The target was the head decoration protein, with the sequence: MSNTFAPFGFSQHRGTGSAPTYEQTPRSIALTAGAIYAGDPVTSQADGTIAQSVAGTTQIAGIFVGCEYVSATLNRKVWSPYWPGSGSALANTTVTGYVINDPNAQFLCQSGNAGSPVAATDVGANINFAIGTGNALNGLSGAYANQATIATTATLPFRIVAVVTAPPGSNGTDSASNGNWIVVAFNNVDTKSLTGIV

The starting design was a 75-residue minibinder: SHHHYAEVQRKMYQRLYEELIAELNEINLSNEEDYQDFFRFLWEMSRKYTEVEVLIIIKQINYMLVQRVKEHRNQ

Here is the predicted structure of the unmutated complex.
């Protein structure tokens, strides 16, 4: 049985405890920036803004969870799970994205649909991502963990914390198949990296 | 008991699925605000729950709505 490949980005994952969500850091998005979807990794830009990460980026700013902007079509401030891209906001207004960058944050994500699944023996290794294709209908990321990049390399953005094996099924919990779900933590994020940004 | 506990959990997840399907079936696919509000609702639910069974249901419903919107646009 194989998992359905339907990536959803990096979805906030909570352990047991009293804090149901991670704090979100507001960050500027350039009016001309390309689309950014909920669950995307984002990267700090030289101008102080964030943008969707390029696949394979090693140091990321965090995970995007939504934004606020003054809609050019509605002529009012809106909150959205995604930034739709250049032309979406009125000129001379600010676009504010919200990012999870807590060093302790963990995320559920899907592995890629090729190669081999992420195995229990890969827990503790580091991993990079593919950015995928976001969905403009629901605003959700298409990003997923790229198991071809599993290594102990210190600069990789995520660390594998767990493989999800329950409940039985083909939605992502078949750990013997590609597209399996895993839990990752940040490894190389701006708030945790020893290397600063300019 | 073990069997009773599993039966109660299964009934809870089935009820959630059926409630979400009923709401999905009431969506006006010609009204972008209507289905966008439901996508936002599903997204907020997915952030509140850690149970993998619940997240699977939410993703299934989300996928169904995406397909229904696409099919509606092609008609």
């Amino acid at each position: 049985m194989s998992n359905t490949f339907a990536p959803f980005g990096f979805s906030q994952h909570r352990g047991t405890g009293s804090a149901p969500t991670y704090e979100q850091t507001p960050r500027s998005i350039a009016l001309t920036a390309g689309a950014i979807y909920a669950g995307d990794p984002v990267t700090s830009q030289a101008d102080g803004t964030i943008a969707q990460s390029v696949a394979g980026t090693t140091q990321i700013a965090g995970i995007f969870v939504g934004c606020e902007y003054v809609s050019a079509t509605l002529n009012r401030k809106v909150w959205s799970p995604y930034w739709p891209g250049s032309g979406s906001a009125l000129a001379n207004t600010t676009v504010t994205g919200y990012v999870i960058n807590d060093p302790n944050a963990q995320f559920l994500c899907q592995s890629g649909n090729a190669g081999s699944p992420v195995a229990a023996t890969d827990v503790g290794a580091n991993i990079n991502f593919a950015i995928g294709t976001g969905n403009a209908l629901n605003g959700l990321s298409g990003a997923y963990a790229n198991q071809a990049t599993i290594a102990t390399t210190a600069t990789l953005p995520f660390r594998i914390v767990a493989v999800v094996t329950a409940p039985p099924g083909s939605n992502g919990t078949d750990s013997a198949s590609n597209g399996n779900w895993i839990v990752v933590a940040f490894n190389n994020v701006d708030t945790k990296s020893l290397t600063g940004i300019v | 008991s073990h069997h009773h506990y599993a039966e109660v959990q299964r009934k809870m997840y089935q009820r959630l699925y059926e409630e979400l399907i009923a709401e999905l079936n009431e969506i006006n696919l010609s009204n972008e605000e209507d289905y966008q509000d439901f996508f936002r609702f599903l997204w907020e639910m997915s952030r509140k729950y850690t149970e993998v069974e619940v997240l699977i249901i939410i993703k299934q419903i989300n996928y169904m709505l995406v397909q229904r919107v696409k099919e509606h646009r092609n008609q």

All structures and effects on binding described here came from computation, not from experiment.

The first trial introduced Gln36→Leu and Phe39→Tyr into the binder's second helix, and the modelled interface deteriorated sharply. Gln36 had hydrogen-bonded to the backbone of target Leu137, while Phe39 lay against target Leu137 and Asn138. A leucine side chain cannot make that bond, and tyrosine adds a hydroxyl that needs room, but the variant could not be placed reliably enough to distinguish these explanations.

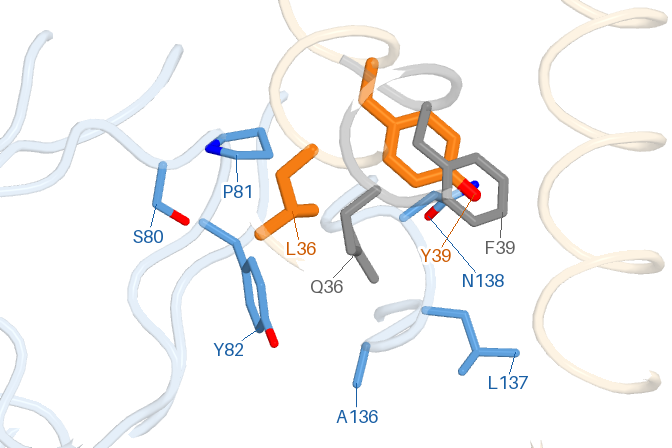
Gln36→Leu and Phe39→Tyr near target Leu137 and Asn138, with old side chains in gray, new ones in orange and target residues in blue. Here and below, any dashes link polar atoms that lie close in one sampled model; some don't hold up in repeat predictions, and the text doesn't count them.

Arg40→Val and Lys70→Phe, tried next on the starting design, were predicted to be harmful. Arg40 had rested on target Trp79 and hydrogen-bonded to its backbone, and Lys70, in the third helix, had touched target Leu137. Neither hydrophobic replacement kept a steady contact, although which loss mattered was unresolved.

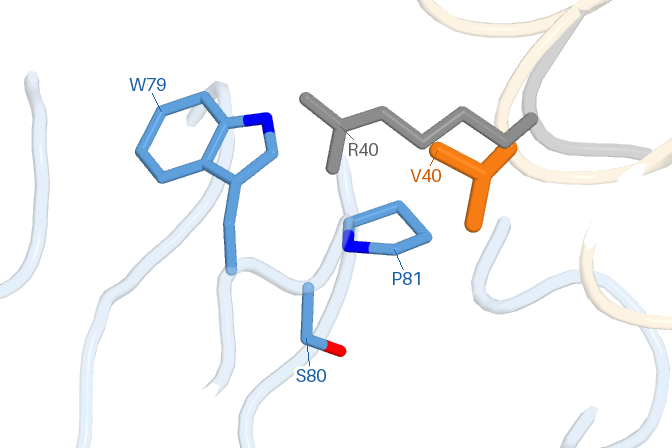
Arg40→Val beside target Trp79, Ser80 and Pro81.

With Phe39→Lys, Arg40→Ile and Lys70→Leu, the modelled interface deteriorated severely. No dependable binding arrangement emerged. Putting a charge where the phenyl ring had met target Leu137 and Asn138 was a plausible cause, but its effect could not be separated from the other substitutions.

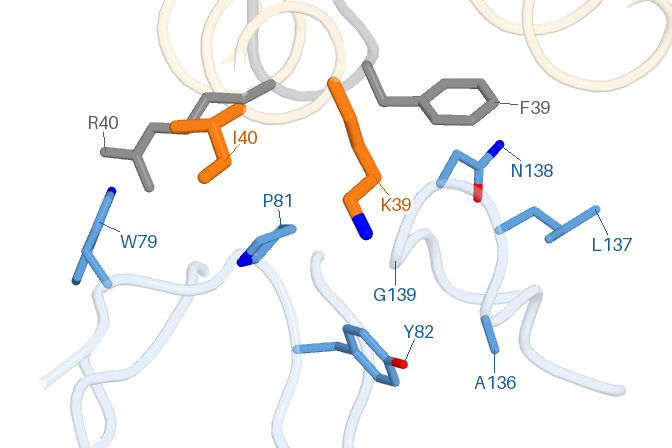
Phe39→Lys and Arg40→Ile near target Trp79, Leu137 and Asn138.

The fourth trial paired Ile56→Asn with Asn62→Gln in the third helix and was predicted to be very harmful. Ile56 had nestled against target Pro167, Asn171 and Trp181, a largely nonpolar patch probably ill suited to a small amide. Binder Asn62 had hydrogen-bonded to target Asn138, a geometry that the longer glutamine might disturb. The variant's position was too uncertain to confirm either idea.

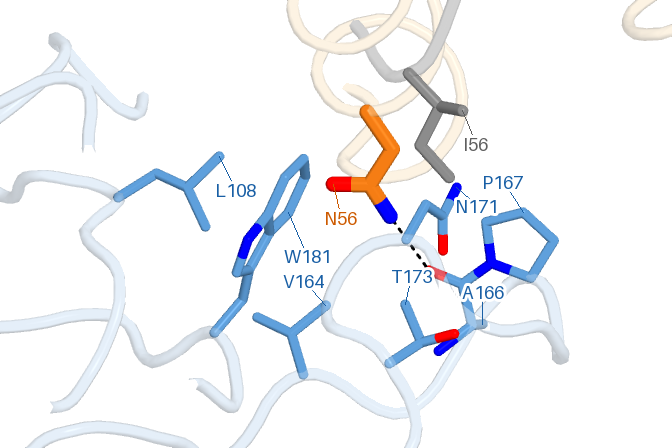
Ile56→Asn among target Val164, Pro167, Asn171 and Trp181.

The modelled interface also deteriorated with Thr50→Tyr and Arg73→Trp. In the binder's loop, tyrosine kept threonine's contact with target Arg14 and reached His13 as well, whereas tryptophan lost the faint contact between Arg73 and target Leu137. These changes did not readily explain the result, and the starting design remained the current lead.

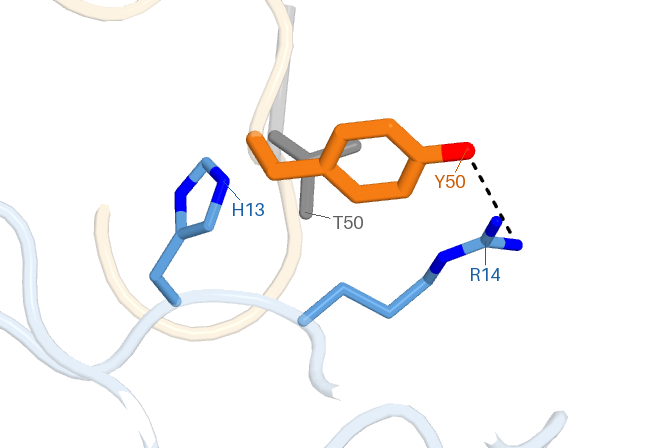
Thr50→Tyr beside target His13 and Arg14.

In the sixth trial, Arg40→Asp and Arg47→Gln improved the modelled interface. Arg47 had only grazed target Gln12, Thr21 and Gln24, but the shorter, neutral glutamine settled against Gln12 and hydrogen-bonded to it. Asp40 made no steady contact, so the earlier bond to target Trp79 was dispensable in this combination. Elsewhere, binder Val52 and Tyr63 gained contacts with target His13 and Thr4, respectively. Neither substitution was tested alone, and both were carried forward.

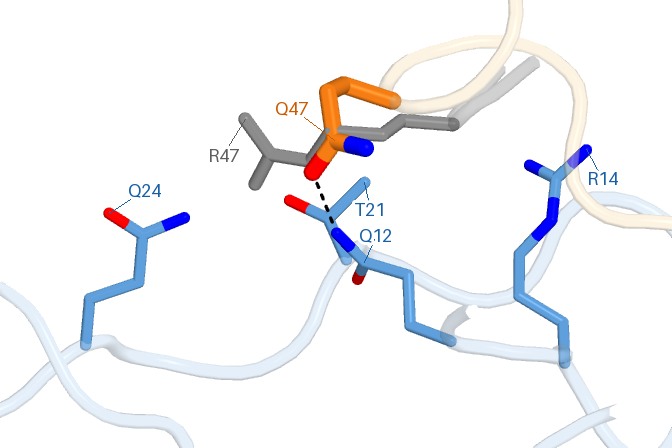
Arg47→Gln near target Gln12, Arg14, Thr21 and Gln24.

On this new lead, Tyr49→Asp, Asn62→Phe and Arg73→Phe were predicted to be strongly harmful. Of the original residues, only Asn62 had engaged the target appreciably, through Asn138. Phenylalanine is bulkier and its ring cannot supply that hydrogen bond, which may help explain why no credible complex was obtained.

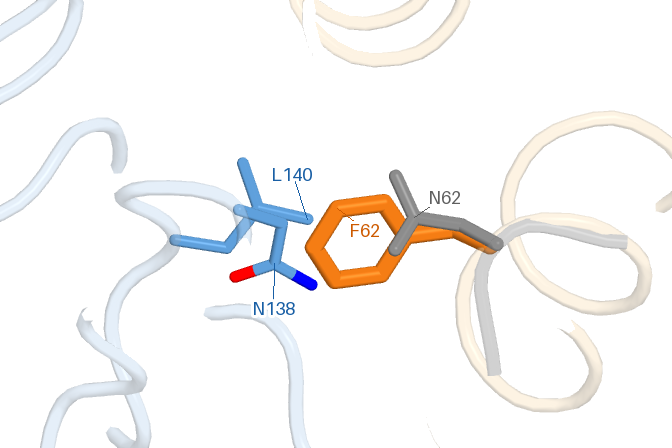
Asn62→Phe near target Asn138 and Leu140, with the variant superimposed on the earlier design's pose.

The eighth trial combined Trp43→Phe, Thr50→Glu and Lys59→His, and the modelled interface improved. The smaller ring at position 43 lost target Val65 but retained Ala38, Trp79, Pro81 and Leu140. Glu50 kept the backbone hydrogen bond to target His13 and formed a salt bridge with Arg14, replacing threonine's bond to that residue's backbone. His59 preserved lysine's contacts with target Phe8 and Trp181 and its hydrogen bond to Ser11, against which it now also rested. Charge pairing and ring fit could both have contributed. All three substitutions entered the current lead.

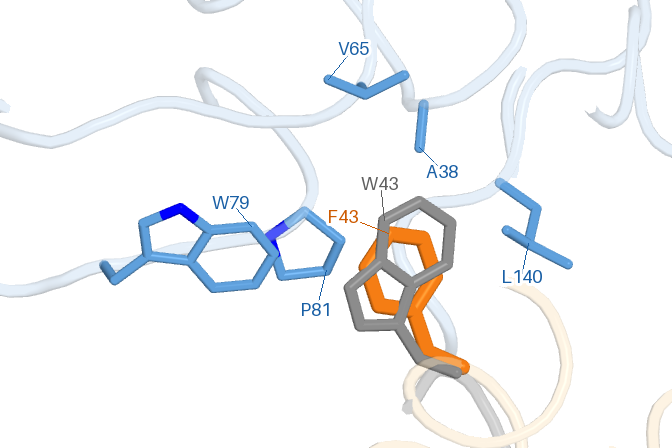
Trp43→Phe among target Ala38, Val65, Trp79, Pro81 and Leu140.

Glu50→Asp with Glu51→Asn was predicted to be harmless but brought no gain, and the current lead was retained. The shorter Asp50 still touched target Arg14 but lost the salt bridge and the backbone bond to His13. Asn51 brushed target His13 and Gly15, where Glu51 had made no steady contact. The salt bridge therefore appeared inessential.

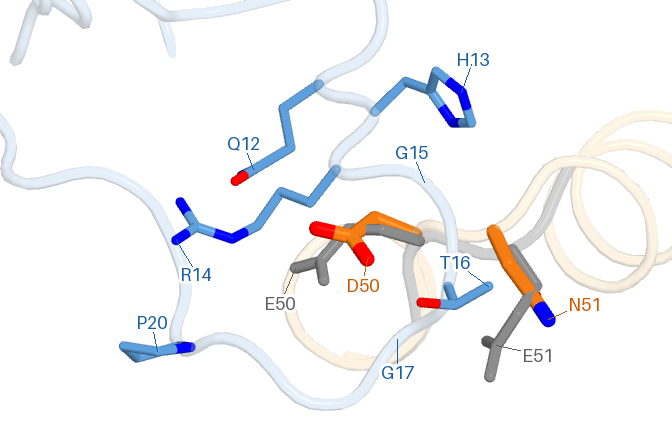
Glu50→Asp and Glu51→Asn beside target His13, Arg14 and Gly15.

A large deterioration of the modelled interface followed Phe39→Leu and Leu55→Ala. Leu39 kept target Asn138 but no longer reached Leu137. Leu55 had lain against target Leu108, whereas alanine only skimmed Leu108 and Trp181. Binder Gln47 also exchanged its side-chain bond to target Gln12 for a backbone one, and binder Val66 gained contact with Asn138. Both substitutions removed nonpolar bulk, suggesting that one or both sites needed fuller packing.

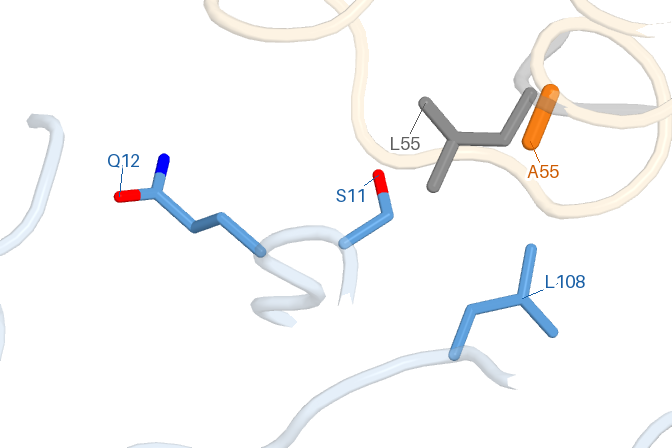
Leu55→Ala near target Ser11, Gln12 and Leu108.

The eleventh trial, comprising Phe43→Leu, Gln47→His and Val69→Tyr, was predicted to be highly harmful. It altered the ring lying against target Trp79 and Pro81, the amide bonded to target Gln12, and the compact side chain touching target Leu137. Lost aromatic surface, altered bonding geometry and crowding were all possible causes, but the variant had no trustworthy placement to examine.

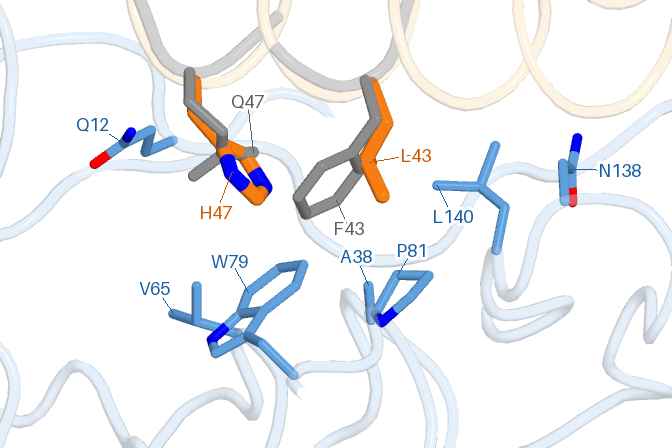
Phe43→Leu and Gln47→His near target Gln12, Trp79, Pro81 and Leu140.

When Phe39→Asn was combined with Gln47→Ser, the modelled interface again deteriorated greatly. The binding mode became uncertain. Asparagine offered little nonpolar surface for target Leu137, and serine was probably too short to reach target Gln12. Every replacement of Phe39 had thus fared badly, although always alongside other substitutions.

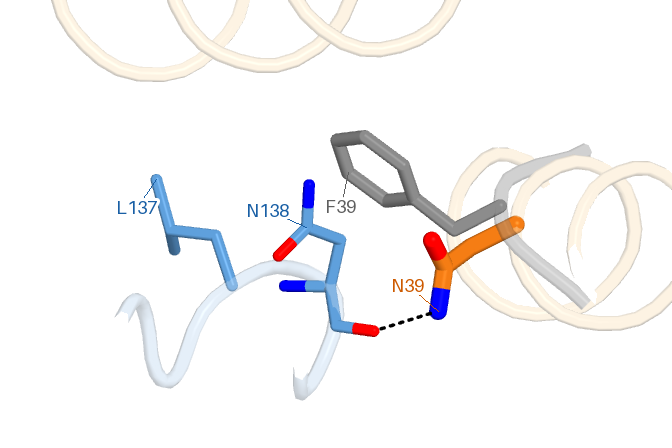
Phe39→Asn beside target Leu137 and Asn138.

Glu50→Ser and Glu51→Asp left the modelled interface about as favorable as before and were not adopted. Serine gave up the salt bridge but still touched target Arg14, kept the backbone bond to His13 and bonded to the backbone of Thr16. Asp51 lightly touched target Gly17. New hydrogen bonds from the backbones of binder Gln47 and Lys48 to target Arg14 may have offset the lost charge pair.

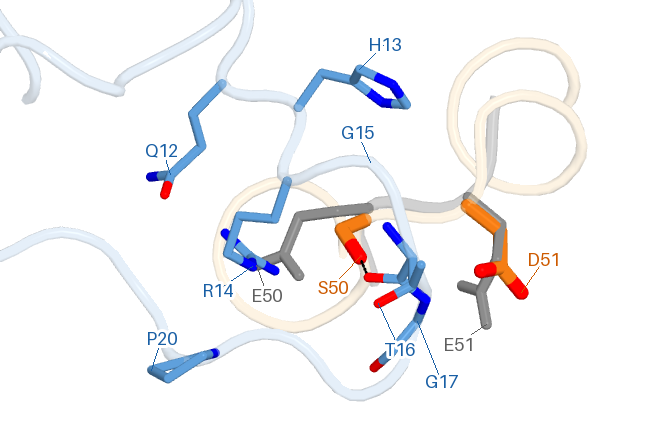
Glu50→Ser and Glu51→Asp near target His13, Arg14, Thr16 and Gly17.

Val52→Leu, Ile56→Val and Asn62→Trp were together predicted to be severely harmful. In the current lead, Val52 contacted target His13 and Val164, and Ile56 contacted target Val164 and Trp181. Their replacements stayed nonpolar but changed size, while tryptophan put a large ring in place of the amide bonded to target Asn138. Poor steric fit was plausible, though no well-defined complex was available to show it.

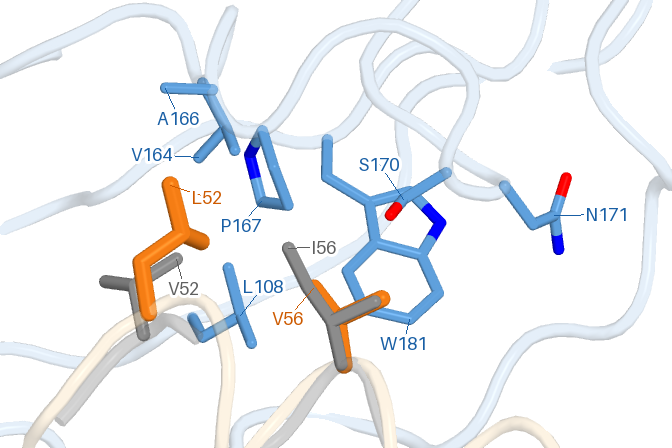
Val52→Leu and Ile56→Val near target Val164, Pro167 and Trp181, with the variant superimposed on the earlier design's pose.

The fifteenth trial introduced Glu50→Tyr and Gln60→Arg, which were predicted to be helpful and were both kept. Tyr50 lacked the salt bridge but retained the backbone bond to target His13, formed a main-chain hydrogen bond with Arg14, lay against Arg14 and Gly17, and bonded to the Gly17 backbone. The long Arg60 side chain hydrogen-bonded to the backbone of target Asn171, whereas Gln60 had lacked a steady partner. Binder Val52 also gained contact with target Leu108. Tyr50 had appeared in the unfavorable fifth trial, so the difference presumably lay in the accompanying substitution or the intervening changes.

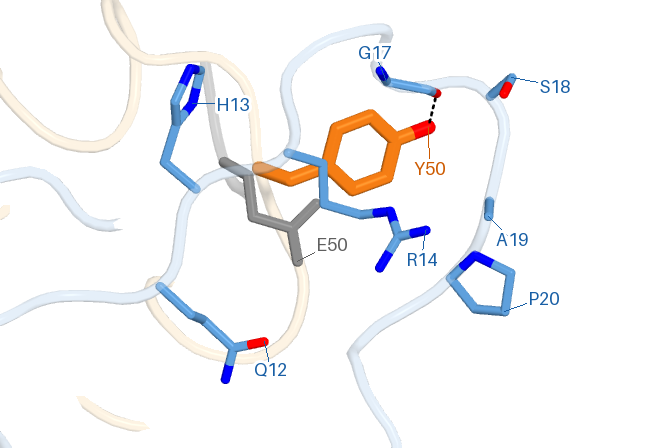
Glu50→Tyr beside target His13, Arg14 and Gly17.

This design was the best overall, with a confidently modelled interface predicted to be far better than the starting one. It carried Arg40→Asp, Trp43→Phe, Arg47→Gln, Thr50→Tyr, Lys59→His and Gln60→Arg, giving the sequence: SHHHYAEVQRKMYQRLYEELIAELNEINLSNEEDYQDFFDFLFEMSQKYYEVEVLIIIHRINYMLVQRVKEHRNQ

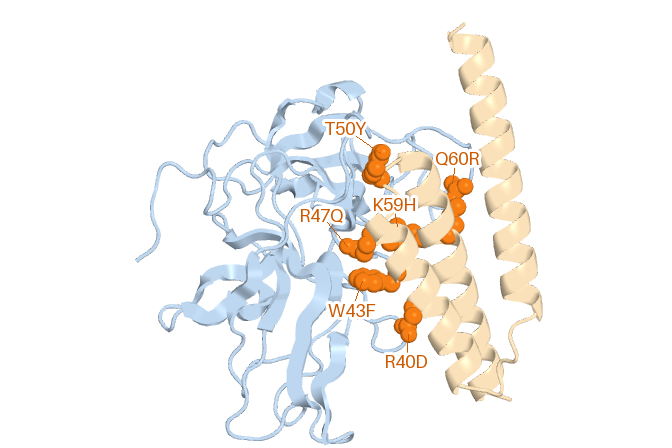
The final complex, with the target in pale blue, the binder in pale orange and side chains that differ from the start as orange spheres.

Although no substitution was isolated, the predictions favored well-fitted nonpolar contacts flanked by hydrogen bonds. The preferred binder presented aromatic rings at position 39, against target Leu137 and Asn138, and at position 43, against target Ala38, Trp79, Pro81 and Leu140. Its aliphatic Val52, Leu55 and Ile56 covered target His13, Leu108, Val164 and Trp181, and its Val69 met target Leu137. Amides at binder positions 36, 47 and 62 bonded to the target's Leu137 backbone, Gln12 and Asn138, respectively, while His59 and Arg60 bonded to target Ser11 and Asn171. Loop position 50 tolerated varied side chains near target His13 and Arg14 and did not require a negative charge. The predictions disfavored combinations that replaced Phe39 or Asn62, shrank Leu55, made position 56 polar, or put bulky hydrophobic residues at positions 69, 70 or 73.